# A nanobody against an Aliarcobacter butzleri phage tail assembly protein

The starting design is a 123-residue nanobody (VHH), modelled with all three CDRs against a phage tail assembly protein from Aliarcobacter butzleri, or possibly one domain of it.

Target sequence: MNTTGSEKVKAYIGDMELEFETPLNVGGKEISKITLREPTVEDLEAVEHMESKLRQTYTIIANIGGFTVDEVRKFPSQVFMRLQEKVSPFLF

Starting nanobody: EVQLVESGGGLVQPGRSLTLSCAASGFFFSMSIMGWYRQAPGKQRELVAAISIGGANYADSVKGRFTISRDNAKNSIYLQMNSLRPEDTALYYCAKLRAAGPDGLPSYIALYWGQGTQVTVSS

Modelled complex:
Amino acid sequence: MNTTGSEKVKAYIGDMELEFETPLNVGGKEISKITLREPTVEDLEAVEHMESKLRQTYTIIANIGGFTVDEVRKFPSQVFMRLQEKVSPFLF
Amino acid sequence: EVQLVESGGGLVQPGRSLTLSCAASGFFFSMSIMGWYRQAPGKQRELVAAISIGGANYADSVKGRFTISRDNAKNSIYLQMNSLRPEDTALYYCAKLRAAGPDGLPSYIALYWGQGTQVTVSS
């Protein structure tokens, strides 16, 4: 018998992190870690008009990580792919 | 509630220096792009400097004279203004920014502004 009741969930899952063995160079600054905050619906809304999934994704990563779009666009592809994997559950 | 409070403005002679400060609250400061804008009488508000995790960007008119910095422990950004000129006279605003996508040039959109602090450079 399916008993109906309220569903209990965590409202927030928290920050996402990617650490580097050798620092990533971003705009001449070396960083050992990227921290992305959990996206909000407002973050999704800000990119909904863009036709490219790639542009939507790197713009969201920029906003939740504190980077510019130009900085994210220059990340090594494997760094970007790992960040994309972390954020993909929040995207449509 | 997002709040941005600027301070440090004043009247100075040409060639002198000032440091502006902005205290921020109500958002994830360390993972935000922050910036300084200015508005001279009769002109549009313009970006002066922005700071991201990757570093700082400056308007051409202030490169080499102004330096933006941030202190995440104090939730604050600063603008060190050296070699001030009369054309730097303006109301200076602290801003919380978001990255603009490729369709939103320039690279930033300001989401929130402070009240502004006046800088006047005259003899």

Numbering is sequential along each chain and follows no antibody scheme. All structures and binding outcomes here are computed, with no experiment behind them.

In CDR1, F28 and M31 rest against the target's T35–R37 stretch. Binder I33 and CDR2 gather around target G66 and F67, with backbone hydrogen bonds from binder M31 and I53 to G66. CDR3 reaches across target A46, N63 and T68, and its D103 forms a salt bridge with target R55. This nanobody is the initial working design.

## CDR2 and its neighbours around target F67

With S52R/I53L/G55Y, predicted binding goes down. In the working design, binder S52 hydrogen-bonds to target E71, binder I53 lies against target I31, G66 and F67, and binder G55 grazes E71. The variant cannot be placed reliably. Crowding from arginine and tyrosine is plausible, but no single replacement can be blamed.

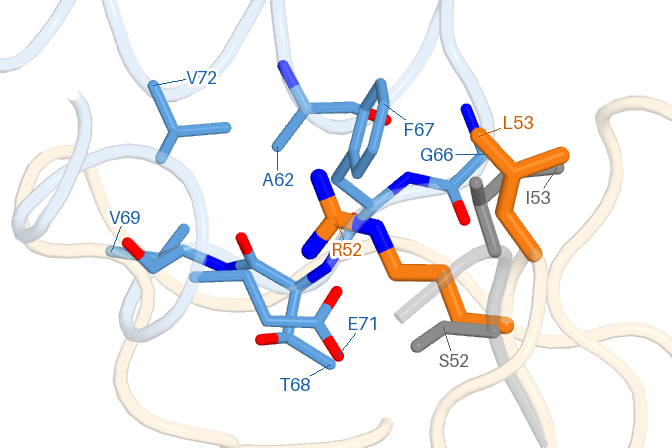
I53L and S52R laid onto the earlier pose near target G66, F67 and E71, with old side chains gray, new ones orange and target residues blue. Dashes in these pictures mark polar contacts in a single prediction; only those that persist from model to model count as bonds in the text.

The next variant carries G54Y, which hurts binding in the model. Binder G54 only brushes target V26, G27, K29 and E71, and the tyrosine form has no dependable pose. The loop may need glycine's small size or its backbone freedom.

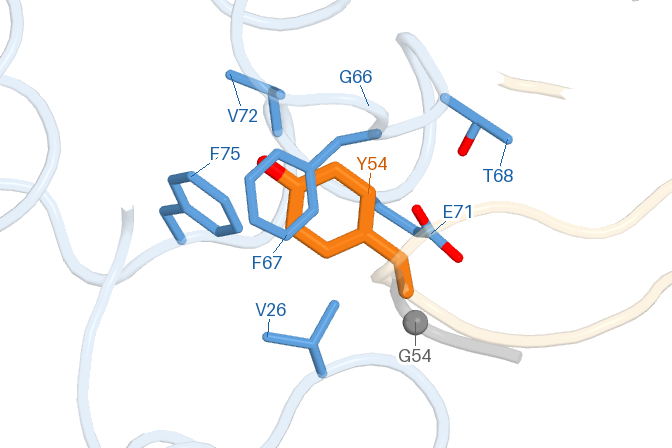
G54Y laid onto the earlier pose, with target V26, F67, E71 and F75.

Applied to the working design, I33Y/A99S/D103E is predicted to disfavor binding. It alters I33's contact with target G66 and F67, A99's seat by target N63 and T68, and D103's salt bridge to target R55. Without a trustworthy structure for the variant, these effects cannot be separated.

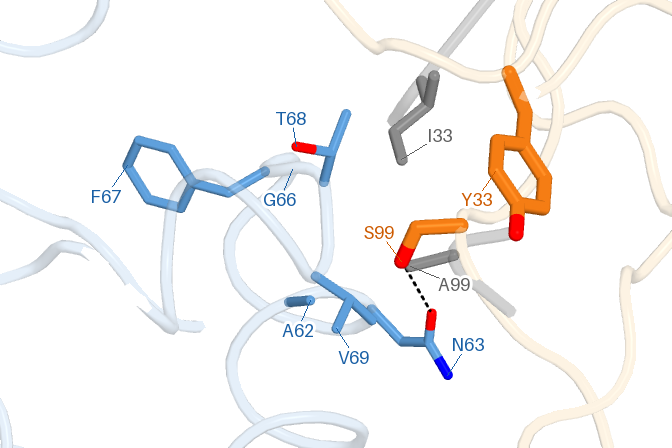
A99S and I33Y beside target N63, G66, F67 and T68.

Against the target, the G54Q form is expected to perform worse than the working design. Its placement is uncertain, so what replaces glycine's light contacts is unknown. Glutamine is slimmer and more flexible than tyrosine, which suggests the difficulty goes beyond fitting a ring.

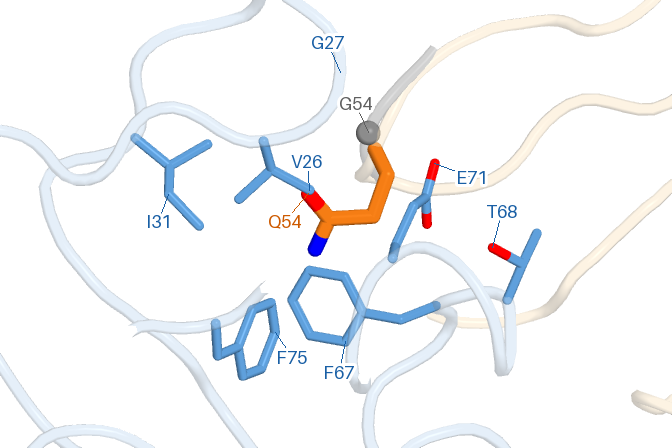
G54Q superimposed on the earlier pose near target V26, G27, F67 and E71.

With I53T, computed binding stays put, and isoleucine is kept. Threonine shares the beta-branched shape that isoleucine presents to target I31, G66 and F67, and that may be enough despite its hydroxyl. The variant's pose is too uncertain to confirm this.

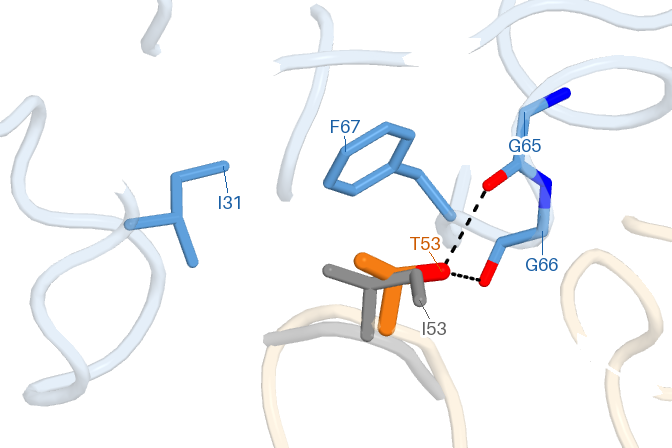
I53T with target I31, G65, G66 and F67.

## Around target T68, V69 and E71

Evaluated alone, A99S helps predicted binding and joins the working design. Alanine touches target T68 and makes a backbone hydrogen bond to target N63. Serine no longer shows that bond, but it keeps T68, reaches target V69 and hydrogen-bonds to the V69 backbone. A small hydroxyl finding a main-chain partner is the likely benefit. Nearby, binder I33 gains contact with T68, while binder S52 loses target F67.

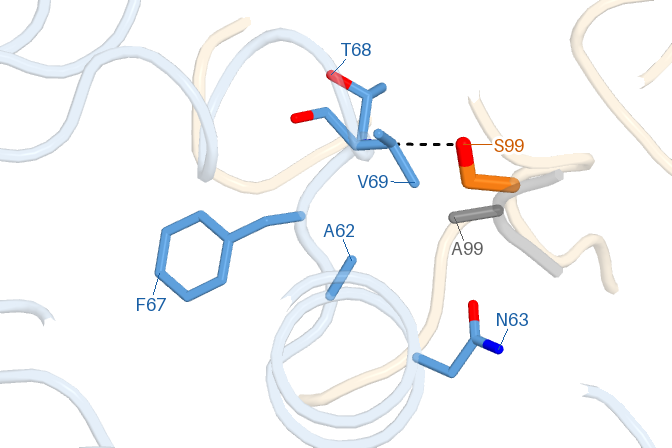
A99S beside target N63, T68 and V69.

On this new background, G54D strongly disfavors modelled binding. The backbone of binder G54 now hydrogen-bonds to target E71, whereas the aspartate variant has no settled pose. Repulsion from E71 could add to the cost of losing glycine, although neutral replacements fare poorly too.

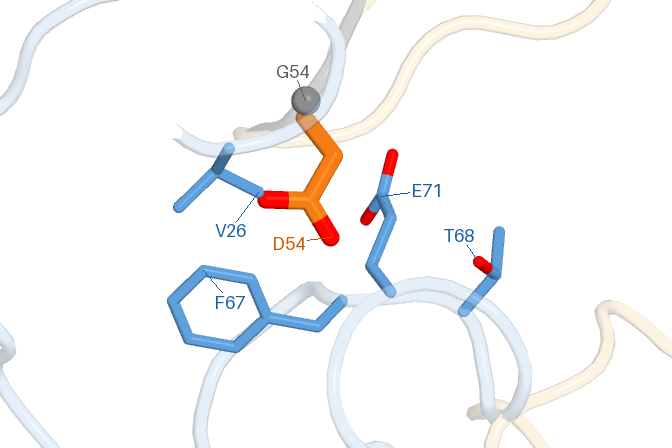
G54D laid onto the earlier pose by target V26, F67, T68 and E71.

The S99T form performs worse than the working design in the prediction. Threonine still touches target V69 and makes a backbone hydrogen bond to target N63, but it loses the bond to the V69 backbone and the contact with target T68. Its extra methyl probably keeps the hydroxyl from sitting as serine's does.

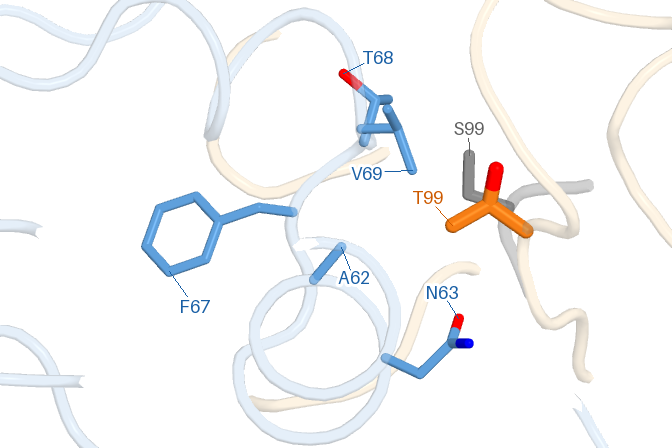
S99T among target N63, F67, T68 and V69.

Predicted binding drops with I53H/P102I/D103Y. Histidine puts a polar ring where binder I53 meets target I31, G66 and F67. Isoleucine replaces the proline lying against target R55, Y58 and V69, and tyrosine removes the charge that pairs with R55. No reliable pose emerges, and any of the three could be responsible.

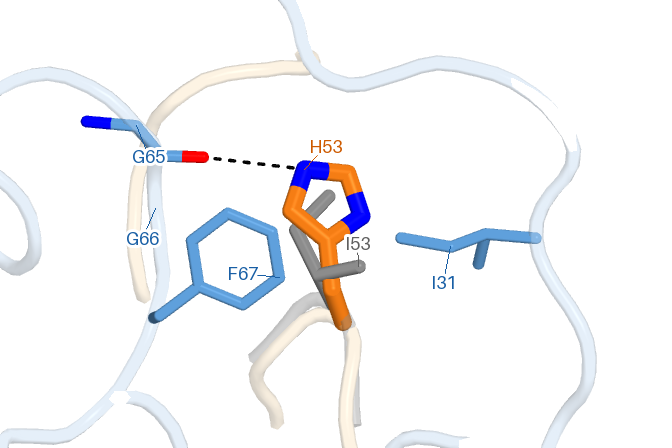
I53H next to target I31, G65, G66 and F67.

Next comes I33S, which hurts computed binding badly. Binder I33 sits against target F67 and T68, and serine offers much less nonpolar surface to cover them. Lost hydrophobic contact is a reasonable inference, though the variant cannot be positioned with confidence.

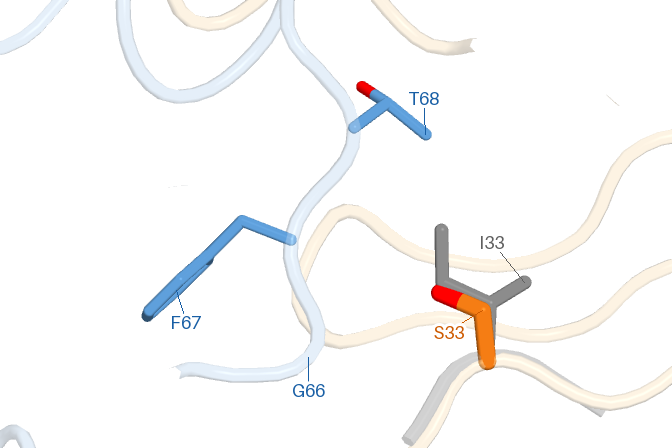
I33S overlaid on the earlier pose with target G66, F67 and T68.

Applied to the working design, G54N is expected to disfavor binding strongly. There is no dependable pose to show whether the backbone bond to target E71 survives. Asparagine resembles aspartate without the charge, so their shared result points more toward sterics or backbone geometry than electrostatics.

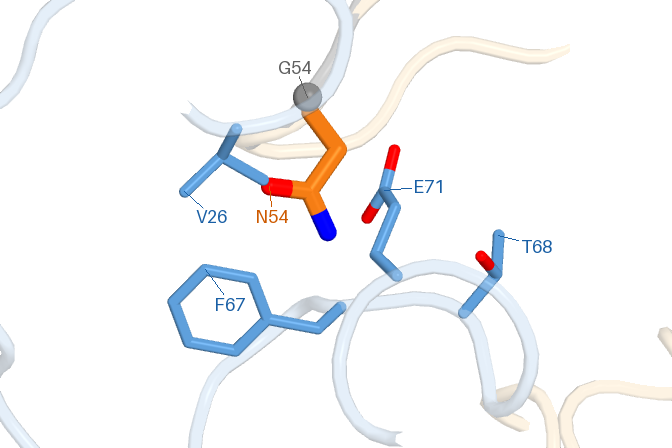
G54N overlaid on the earlier pose near target V26, F67 and E71.

## CDR3 and the target's helices

The R98F form is predicted to perform far better than the working design, and takes its place. Binder R98 leans only on target N63 at this stage, while phenylalanine spans target A46, T59 and N63, all in helices. The methyl groups of A46 and T59 probably suit a flat hydrophobic ring better than a flexible, charged chain.

Other contacts shift too. Binder S99 adds a backbone hydrogen bond to N63 but no longer nestles against target V69, binder P102 reaches target R73, and binder I53 loses target I31. Binder K96 also comes near the like-charged target R37.

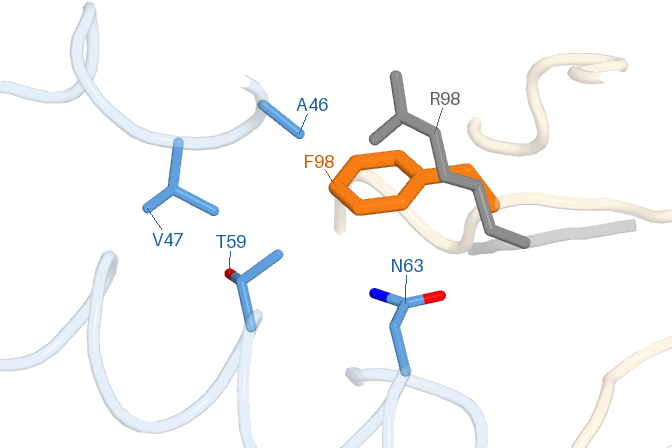
R98F against target A46, V47, T59 and N63.

With P102G, modelled binding is essentially unchanged, so proline stays. Its contact with target R73 gives way to glycine's faint touch on target R55, while binder D103 gains close contact and a salt bridge with R55. The loss and gain may offset each other.

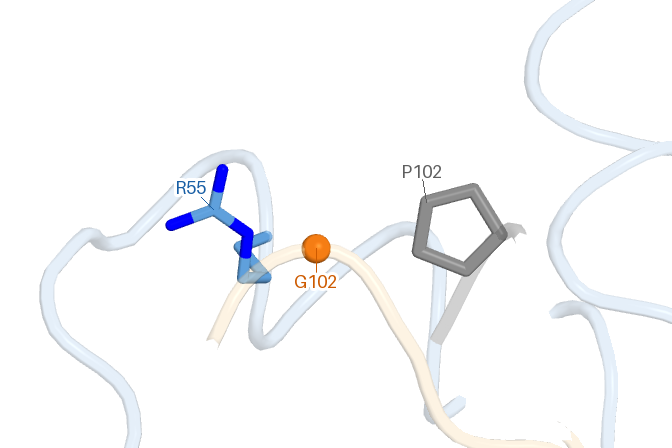
P102G near target R55, with the old binder laid onto the new pose.

## Around target G65 and G66

The I53S variant is evaluated next, and the replacement hurts predicted binding. Serine keeps the backbone pairing with target G66 and the contact with target F67. It even adds hydrogen bonds to target K29 and the backbones of target G65 and G66. However, isoleucine's snug fit against G66 goes, as does binder G54's bond to target E71. The new bonds apparently do not repay the loss of a branched side chain, even with binder K96 no longer close to target R37.

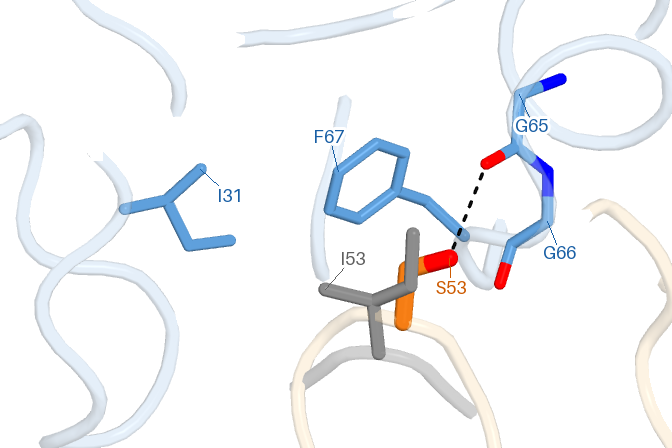
I53S with target I31, G65, G66 and F67.

Applied together, M31I/P102A/A110P favor binding in the model, and all three are carried forward. Binder I31 keeps methionine's contacts with target R37 and G65 and its backbone pairing with target G66, but gives up target T35 and L36. Binder A102 only skims target D70, where proline met target R73. Binder position 110 has no steady contact before or after, and binder G54 loses its bond to target E71. These contacts do not explain the gain. A change in loop shape or stiffness is possible, but no single replacement can take the credit.

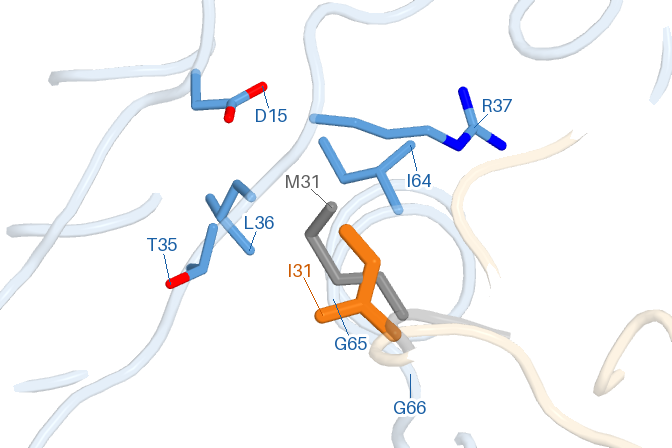
M31I beside target T35, L36, R37, G65 and G66.

On this background, the I53S form is predicted to perform far worse than the working design. Serine again adds hydrogen bonds to target K29, G65 and G66, and this time stays in contact with both G66 and target F67. Binder I31, though, loses contact with G65. Polar groups must shed water to bond at an interface, which may be why these extra bonds are a poor trade for isoleucine's bulk.

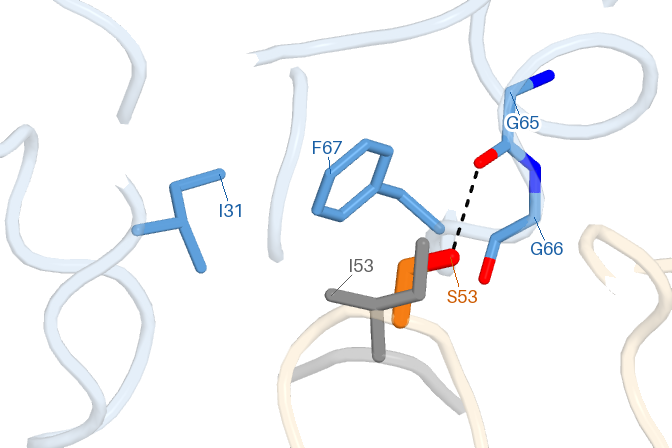
I53S shown among target I31, G65, G66 and F67.

With I53V, expected binding stays put, and isoleucine remains. Valine preserves the backbone pairing with target G66 and the contacts with G66 and target F67, and adds a backbone hydrogen bond to target K29. Taken with threonine and serine, this suggests that a beta-branched shape matters more here than isoleucine's full length.

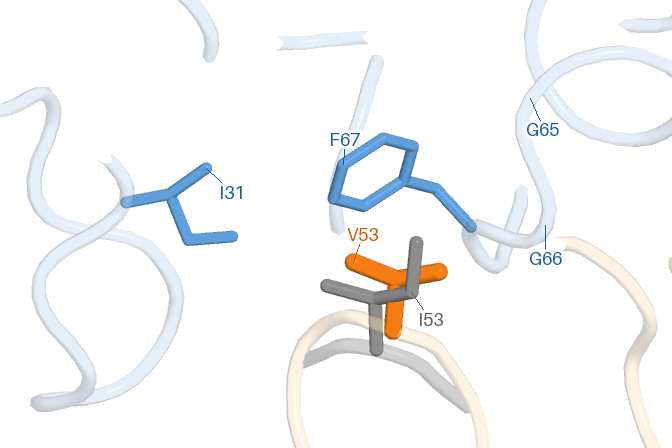
I53V beside target I31, G65, G66 and F67.

## The interface as a whole

The best design in the series carries M31I/R98F/A99S/P102A/A110P. Its predicted binding is far better than the starting nanobody's, and its interface is modelled with confidence.

Final sequence: EVQLVESGGGLVQPGRSLTLSCAASGFFFSISIMGWYRQAPGKQRELVAAISIGGANYADSVKGRFTISRDNAKNSIYLQMNSLRPEDTALYYCAKLFSAGADGLPSYIPLYWGQGTQVTVSS

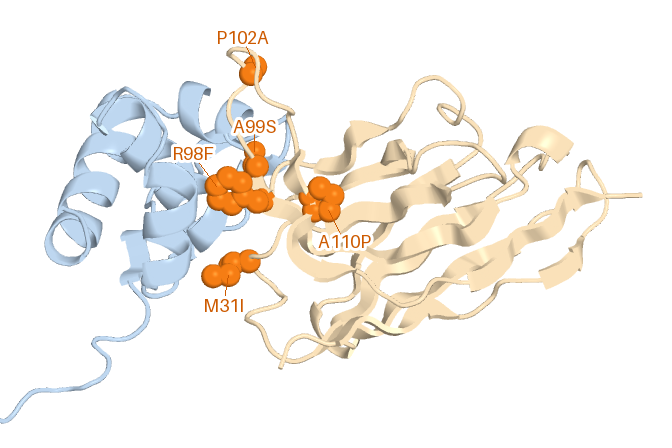
The whole final complex, with the target pale blue, the binder pale orange and side chains that differ from the start as orange spheres.

The predictions favor a binder that grips the target's G66–T68 loop through both backbone pairing and nonpolar contact. Binder positions 31 and 53 hydrogen-bond to G66, while binder I33 and I53 cover G66 and target F67. Position 33 appears to want hydrophobic bulk. Position 53 accepts isoleucine, valine or, with a less certain pose, threonine. Glycine is preferred at binder position 54 over every replacement tried.

In CDR3, the predictions favor phenylalanine at 98 against target A46, T59 and N63, and serine at 99 to reach the backbone of target V69. Binder position 102 seems tolerant of small residues, while M31I/P102A/A110P is supported only as a set. Binder F28 on target R37, S52 bonded to target E71, D103 paired with target R55 and Y108 on target T68 complete the modelled interface, although none is varied alone.

The models argue against any side chain at binder position 54, serine at 33 or 53, and threonine in place of serine at 99. An added hydrogen bond looks useful where it accompanies a good fit, as at 99, and a poor substitute for that fit at 53.